User: What surface does the binder cover on this target, the YtkA-like domain-containing protein from Sphaerotilus mobilis?

The target sequence is: MTPPRSTPGWAVRLGVWLGVLLGVTALPARAACGDTLPQPGRAVIAANGLQLAHAPTVWPLPVGEPFGLDIELCGTAAALLQVEADMPAHRHGLNYRVQLRQTAPGRYRADGLLLHMPGRWRLLFDLGPAQSPQRLVRSVDVD

The starting 72-residue minibinder is: GRIVRVPARSDDGRRTLTVYLDESQVDEAVPYIFAAIAQALSLGDIKYAFKILDTFLKLRGLTLSDVKIEFR

Computed backbone of the complex, before any changes:
Amino acid sequence: MTPPRSTPGWAVRLGVWLGVLLGVTALPARAACGDTLPQPGRAVIAANGLQLAHAPTVWPLPVGEPFGLDIELCGTAAALLQVEADMPAHRHGLNYRVQLRQTAPGRYRADGLLLHMPGRWRLLFDLGPAQSPQRLVRSVDVD
Amino acid sequence: GRIVRVPARSDDGRRTLTVYLDESQVDEAVPYIFAAIAQALSLGDIKYAFKILDTFLKLRGLTLSDVKIEFR
């Protein structure tokens, strides 16, 4: 029968420290929102416990040419209702159509975004429910 | 090339911009760009409208003499 004191006190302390470090590093990594989206131009917006990741089909964002966004919602069951863009330096509404379709649970594709001149733009994402929508905003500078 | 007529409307649908340009210049971006110009004009933001138009012309290698514009 091996004696119960087979480990010295410093070895127990080292084991505890190593166990704590390994336990912290071994915690299951949470899948990051948008990890499967294309990397050029990818960004994540976070608000109120949810995340929206998006990646453009063209990077850098073009002026005068339509482009799309691949979009992922994380931490919510809400639907993406609409995608828009505007320029905060101007008080005009932008008159363009964005085609929005769901491609998988929590995944969407928006097509037909067009930034008609260089400058500071906001990308605007409206999430459900439709009677009380929540808006997430990403500011981008376009040259 | 043929000159074609491309209409665009302001957001409220009450004002119309018509642009005449060579048909080779008409693509999927044109309706969006011209609608943005029409909206800016309808709000009286002439400087902004011309910035959009100038950007379009420069990106296409065009000058103002390559287009004709009417706004009603």

Reply: It covers a patch made largely of loops. The target presents V63, G64 and P66 in one stretch, H90, H92, N95 and Y96 in another, and L114, H116 and M117 in a third. The binder meets this mix of nonpolar, aromatic and hydrogen-bonding groups mainly with two helices. All structures and binding outcomes here come from computation, with no measurement behind them.

User: Taking the starting design as the parent, what does L43K do?

Reply: This mutant is predicted to bind more weakly, so the parent stays. L43, in the binder's first helix, only grazes the target's R91 and H92. Lysine rests against H92, and the binder's A29 meets the target's P66, but I33 on the same helix leaves the target's G64. These small exchanges do not clearly explain the decline.

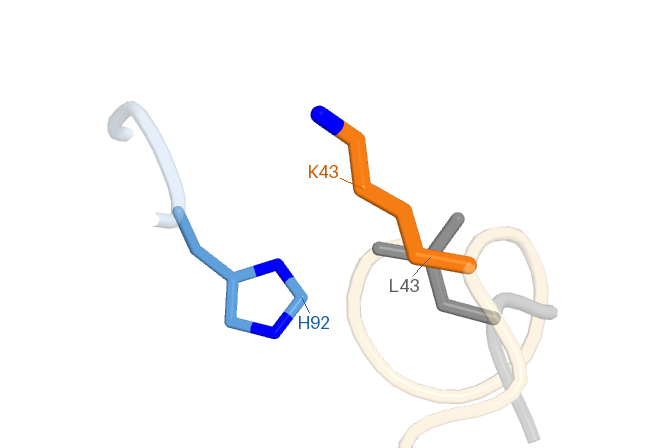
L43K beside the target's H92, with the old side chain gray, the new one orange and target residues blue. These views use one predicted model apiece and draw its polar contacts as dashes; the discussion ignores those that don't recur across predictions.

User: What about A36M?

Reply: It is predicted to diminish binding sharply. A36 sits in the first helix, against the target's H116, and with methionine there the binder has no dependable placement. Alanine's methyl group probably fits a gap too tight for a long side chain.

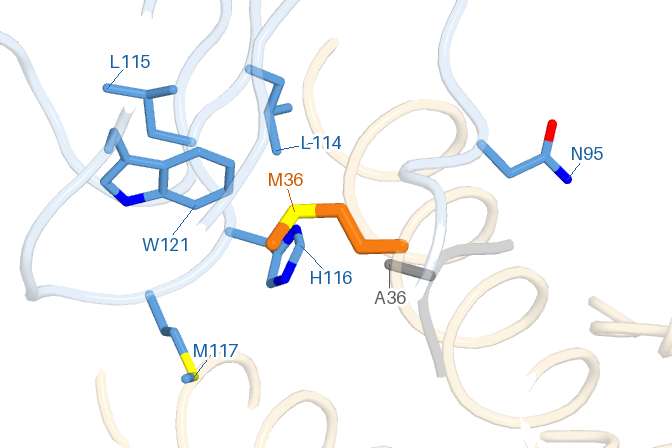
A36M laid onto the parent's pose, near the target's N95, L114, H116 and M117.

User: And Q39M, a turn further along?

Reply: The mutant is predicted to bind far more weakly. The binder's Q39 has no consistent partner on the target, yet methionine leaves the modelled complex uncertain. No lost contact accounts for this, though a long nonpolar side chain may be hard to accommodate here.

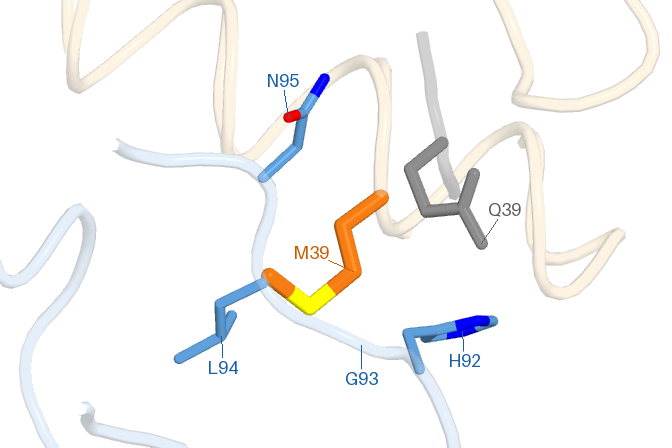
Q39M laid onto the parent's pose, with the target's H92, G93, L94 and N95.

User: How does A40L fare?

Reply: Leucine is predicted to diminish binding. A40, also in the first helix, just brushes the target's H92, and the mutant cannot be placed reliably. A branched side chain may need more room than this spot offers.

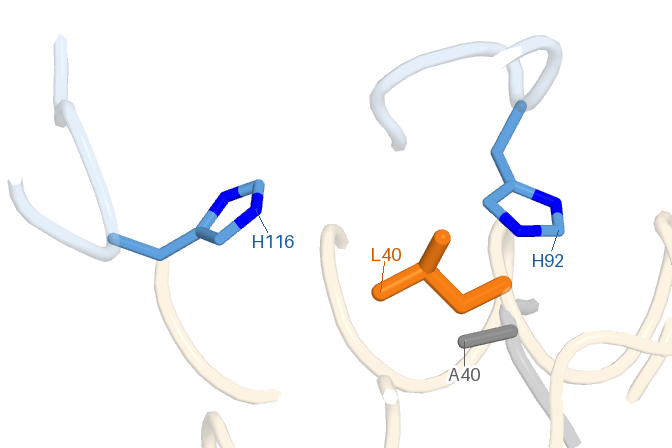
A40L laid onto the parent's pose, near the target's H92 and H116.

User: What happens with Y48E and I52M together?

Reply: The pair is predicted to bind much more weakly. Both positions are in the binder's second helix. Y48 lies against the target's H90, H92 and M117 and hydrogen-bonds to H116, which I52 also touches. The mutant has no trustworthy pose. Losing the aromatic ring is a plausible cause, but the two mutations cannot be separated here.

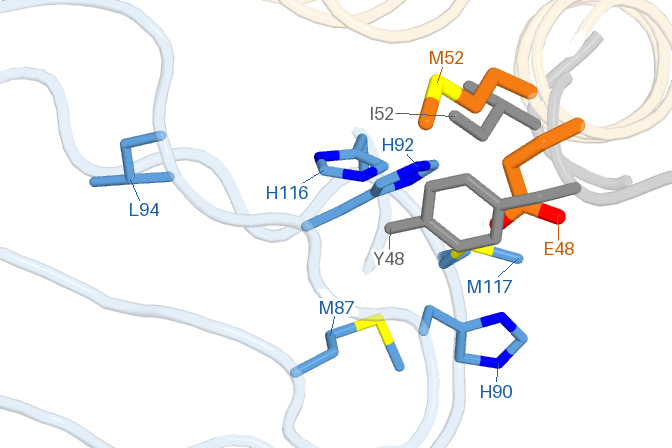
Y48E and I52M, with the target's H90, H92, H116 and M117.

User: What does A29I do?

Reply: It is predicted to bind more weakly. In the first helix, A29 skims the target's G64, P66 and L114. Isoleucine makes fuller contact with P66 and L114, and the binder's I52 reaches the target's M117. However, the binder's E28 loses P66, and its I33 loses G64 and L114. The added bulk seems to displace its neighbors.

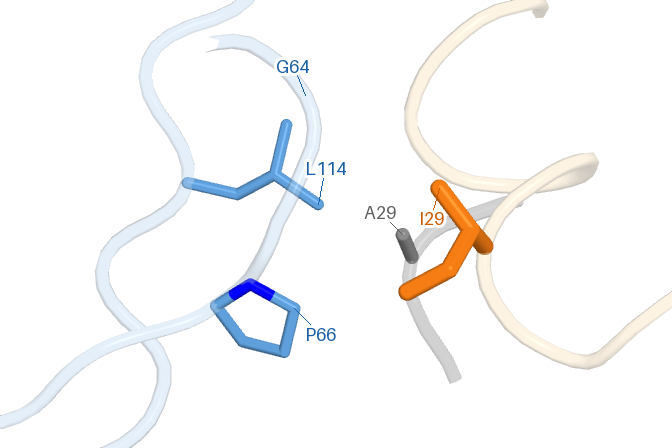
A29I beside the target's G64, P66 and L114.

User: And Y48H by itself?

Reply: Histidine is predicted to diminish binding greatly. The binder no longer settles convincingly on the target, so tyrosine's contacts with the target's H90, H92, H116 and M117 have no clear replacement. Histidine is also aromatic and can hydrogen-bond, but its smaller ring and shorter reach probably fill this site less well.

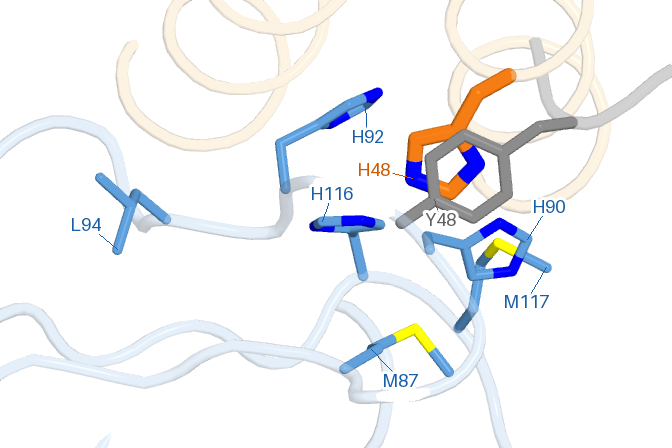
Y48H among the target's H90, H92, H116 and M117.

User: What comes of L59K?

Reply: This mutant is predicted to bind more tightly and becomes the parent. Position 59, in the second helix, touches the target's V63 either way, since lysine's carbon chain can offer nonpolar contact much as leucine does. Elsewhere, the binder's Y32 gains the target's G112, its I33 trades G64 for H116, and its Q39 hydrogen-bonds to the backbone of G93. The benefit may come from a small resettling of the interface.

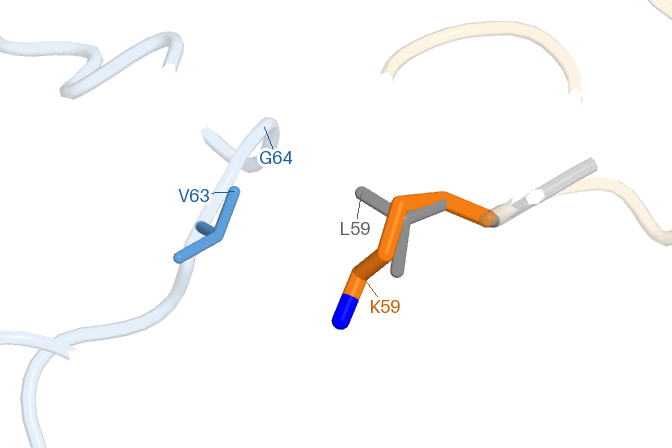
L59K next to the target's V63 and G64.

User: On that parent, what about Y32F with Y48E?

Reply: Together they are predicted to diminish binding severely, leaving no credible bound arrangement. The binder's Y32, in the first helix, normally meets the target's Y96, G112 and L114, while Y48 occupies the histidine cluster. Phenylalanine drops only a hydroxyl, whereas glutamate replaces a ring with a charge. That makes Y48E the likelier cause, though neither mutation is tested alone.

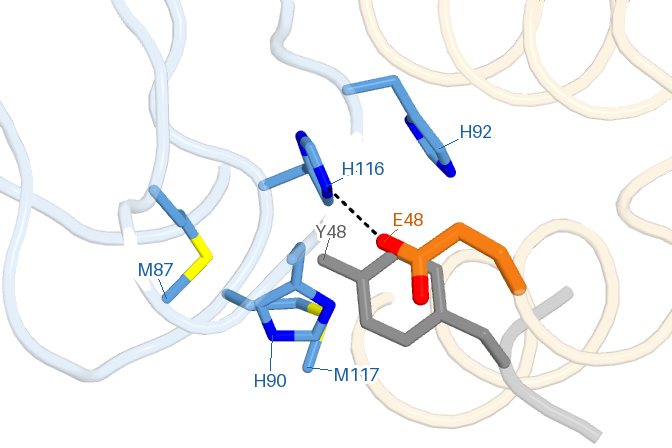
Y48E with the target's M87, H90, H92, H116 and M117.

User: How about D45I?

Reply: The mutant is predicted to bind far more weakly. D45, in the loop between the binder's helices, touches and hydrogen-bonds to the target's H92. Isoleucine's side chain cannot make that bond, and the binder's position becomes uncertain. The carboxylate probably helps anchor this loop, and may also support its shape.

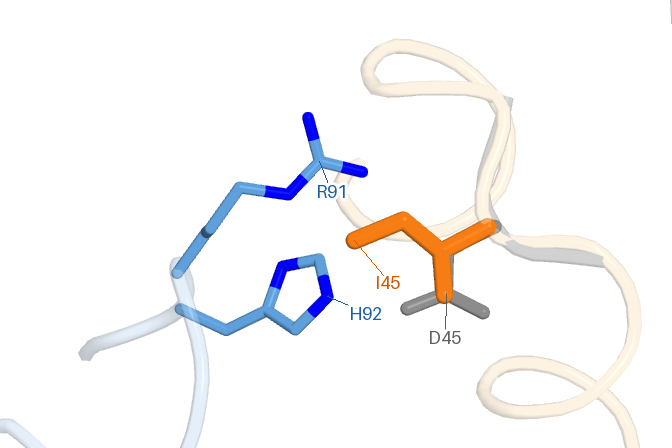
D45I laid onto the parent's pose, beside the target's R91 and H92.

User: What does Y32T do?

Reply: It is predicted to diminish binding. Threonine keeps tyrosine's contacts with the target's Y96 and L114 but no longer reaches G112, and the binder's I33 slips off H116. A broad ring seems to cover this part of the surface better than a short side chain.

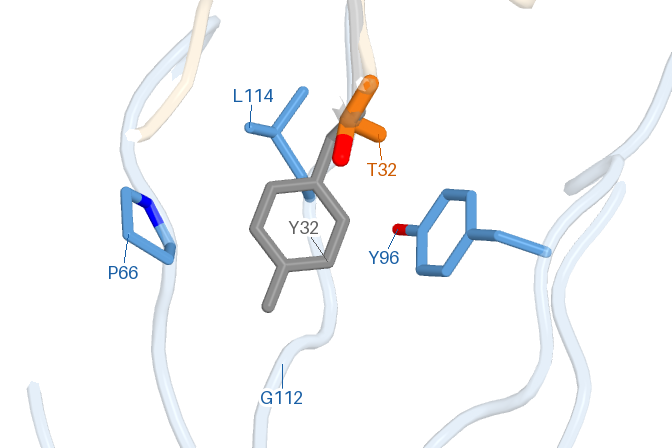
Y32T with the target's P66, Y96, G112 and L114.

User: And L43S?

Reply: With serine, the design is predicted to bind more weakly. In the current parent, the binder's L43 rests on the target's H92, which serine hardly reaches. Length probably matters here, although the earlier lysine result shows that touching H92 is not enough.

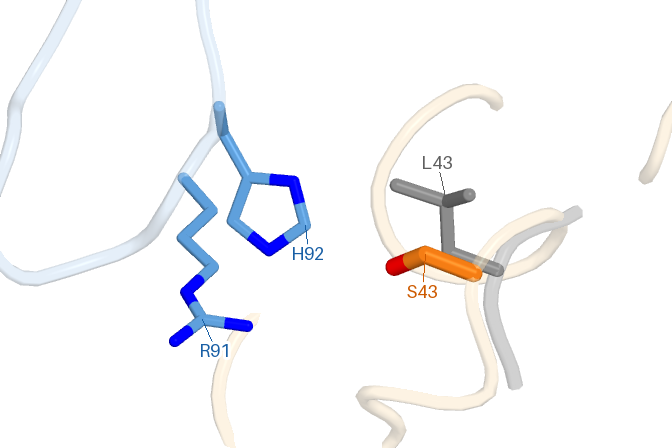
L43S near the target's R91 and H92.

User: What is the effect of E28A?

Reply: Alanine is predicted to diminish binding drastically. E28, in the loop just before the binder's first helix, leans on the target's P66, and the mutant has no reliable pose. That contact alone hardly explains so large a change. Glutamate might also stabilize the start of the helix, where negative charge is often favorable.

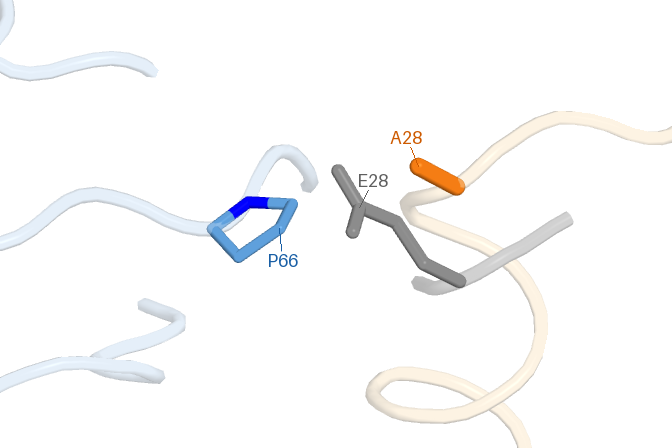
E28A beside the target's P66.

User: How does Q39G turn out?

Reply: It is predicted to bind much more tightly, and this mutant is the new parent. The binder's Q39 hydrogen-bonds to the backbone of the target's G93 and touches N95. Glycine gives up the bond and only grazes N95, while the binder's A35 shifts its side-chain contact from N95 to Y96. Removing bulk may let the helix sit more comfortably against this stretch, which would also fit the methionine result. A hydrogen bond is not always worth the space its side chain takes.

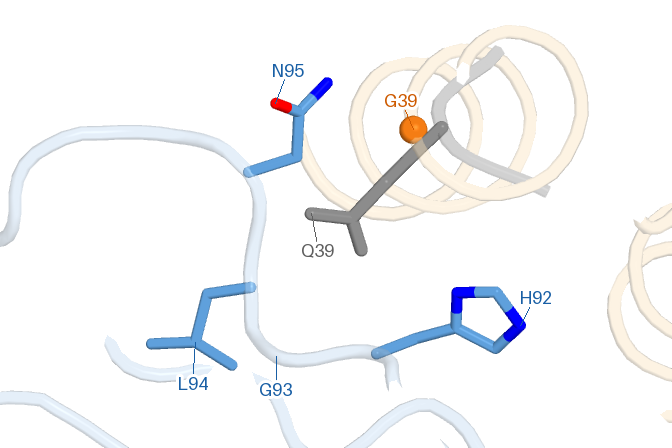
Q39G facing the target's H92, G93, L94 and N95.

User: What about I33T combined with L43K?

Reply: The combination is predicted to boost binding, so both mutations join the parent. Threonine loosens position 33's contact with the target's L114. K43 keeps leucine's contact with H92 and adds a hydrogen bond to the backbone of R91, a suitable partner for its amino group. The backbone hydrogen bond to the target's N95 passes from the binder's A35 to A36, and its I52 and T55 leave M117.

L43K alone is predicted to diminish binding in the starting design, so context seems to matter. The difference could lie in I33T or in the inherited L59K and Q39G, and neither new mutation can take the credit alone.

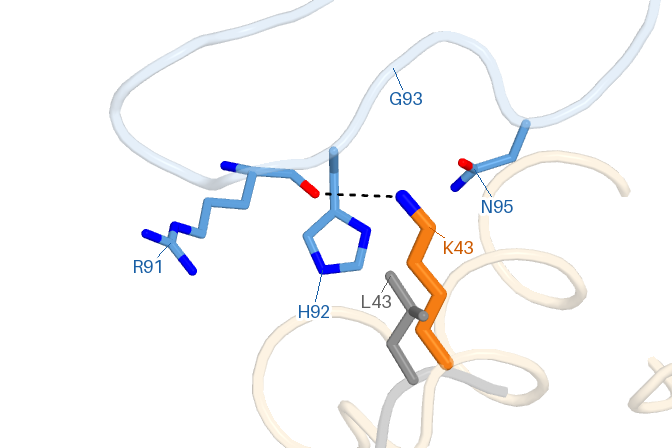
L43K with the target's R91, H92, G93 and N95.

User: What do E28N and Y48H do together?

Reply: This mutant is predicted to bind far more weakly. Asparagine nearly loses glutamate's contact with the target's P66. H48 still touches the target's H90, H92, H116 and M117, but its hydrogen bond goes to H90 instead of H116. The binder's D11 also gains contact with the target's Y96. Either mutation could be responsible, since E28A and Y48H each carry a large predicted cost alone in earlier parents.

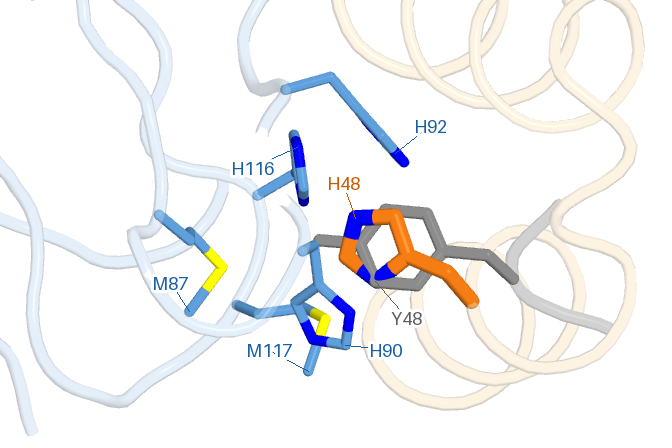
Y48H with the target's M87, H90, H92, H116 and M117.

User: And I52V?

Reply: Valine is predicted to diminish binding substantially. It keeps the second helix in touch with the target's H116 and even adds M117, so the contacts do not explain the drop. Isoleucine's extra carbon may fill the space better or support the binder's own helices.

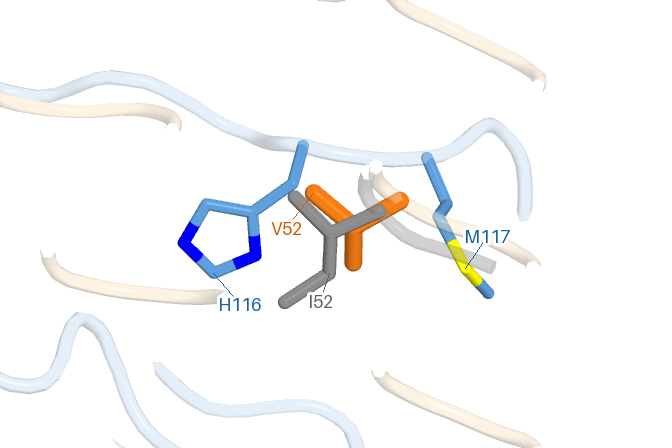
I52V beside the target's H116 and M117.

User: What does K51R do?

Reply: It is predicted to bind about as tightly as the parent, which is retained. In the second helix, both lysine and arginine lie against the target's M117. Either long, positively charged side chain appears to serve.

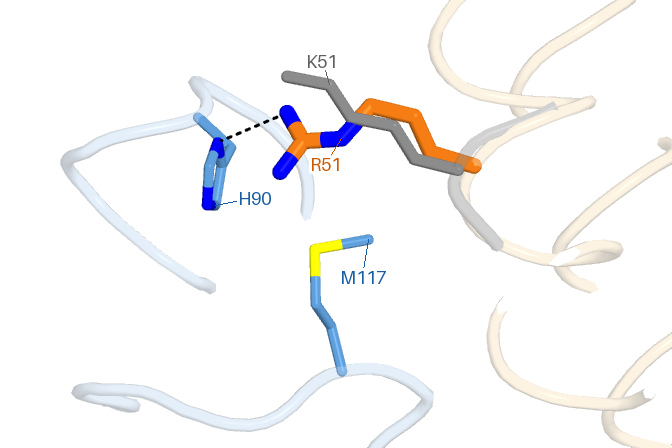
K51R near the target's H90 and M117.

User: Which design is best overall?

Reply: It is the one carrying I33T, Q39G, L43K and L59K. It is predicted to bind far more tightly than the starting design, with a confidently modelled interface.

Its sequence is: GRIVRVPARSDDGRRTLTVYLDESQVDEAVPYTFAAIAGALSKGDIKYAFKILDTFLKKRGLTLSDVKIEFR

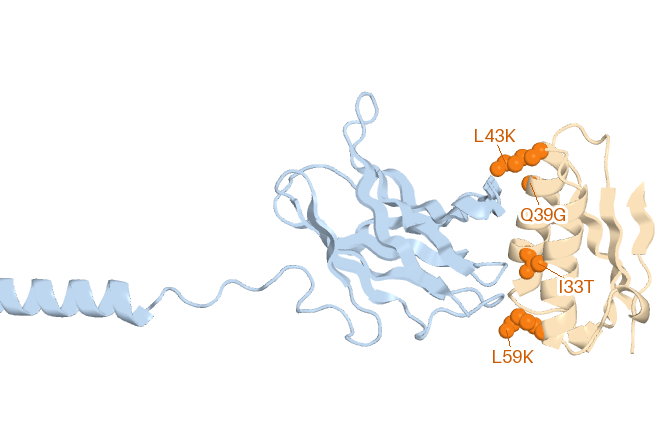
The final complex, with the target pale blue, the binder pale orange and side chains that differ from the start as orange spheres.

User: So what does this target want from a binder?

Reply: Around the target's H90, H92, H116 and M117, the predictions favor tyrosine at binder position 48, hydrogen-bonded to H116. Beside it they favor aspartate at 45 to bond with H92, isoleucine at 52 against H116, and lysine or arginine at 51 against M117.

Across the site, they favor the broad ring of Y32 over the target's P66, Y96, G112 and L114, with E28 against P66. In the final design, the binder's K59 and K43 hydrogen-bond to the target's backbone at V63 and R91 respectively, although K43 is favored only alongside T33 in the later parent.

Between these anchors, the predictions favor a low profile on the first helix: alanine at 29, 36 and 40, and glycine at 39, with the backbone of A36 bonding to the target's N95. They disfavor adding bulk at those positions, making 45 nonpolar, or shortening the side chains at 28, 32, 43, 48 and 52.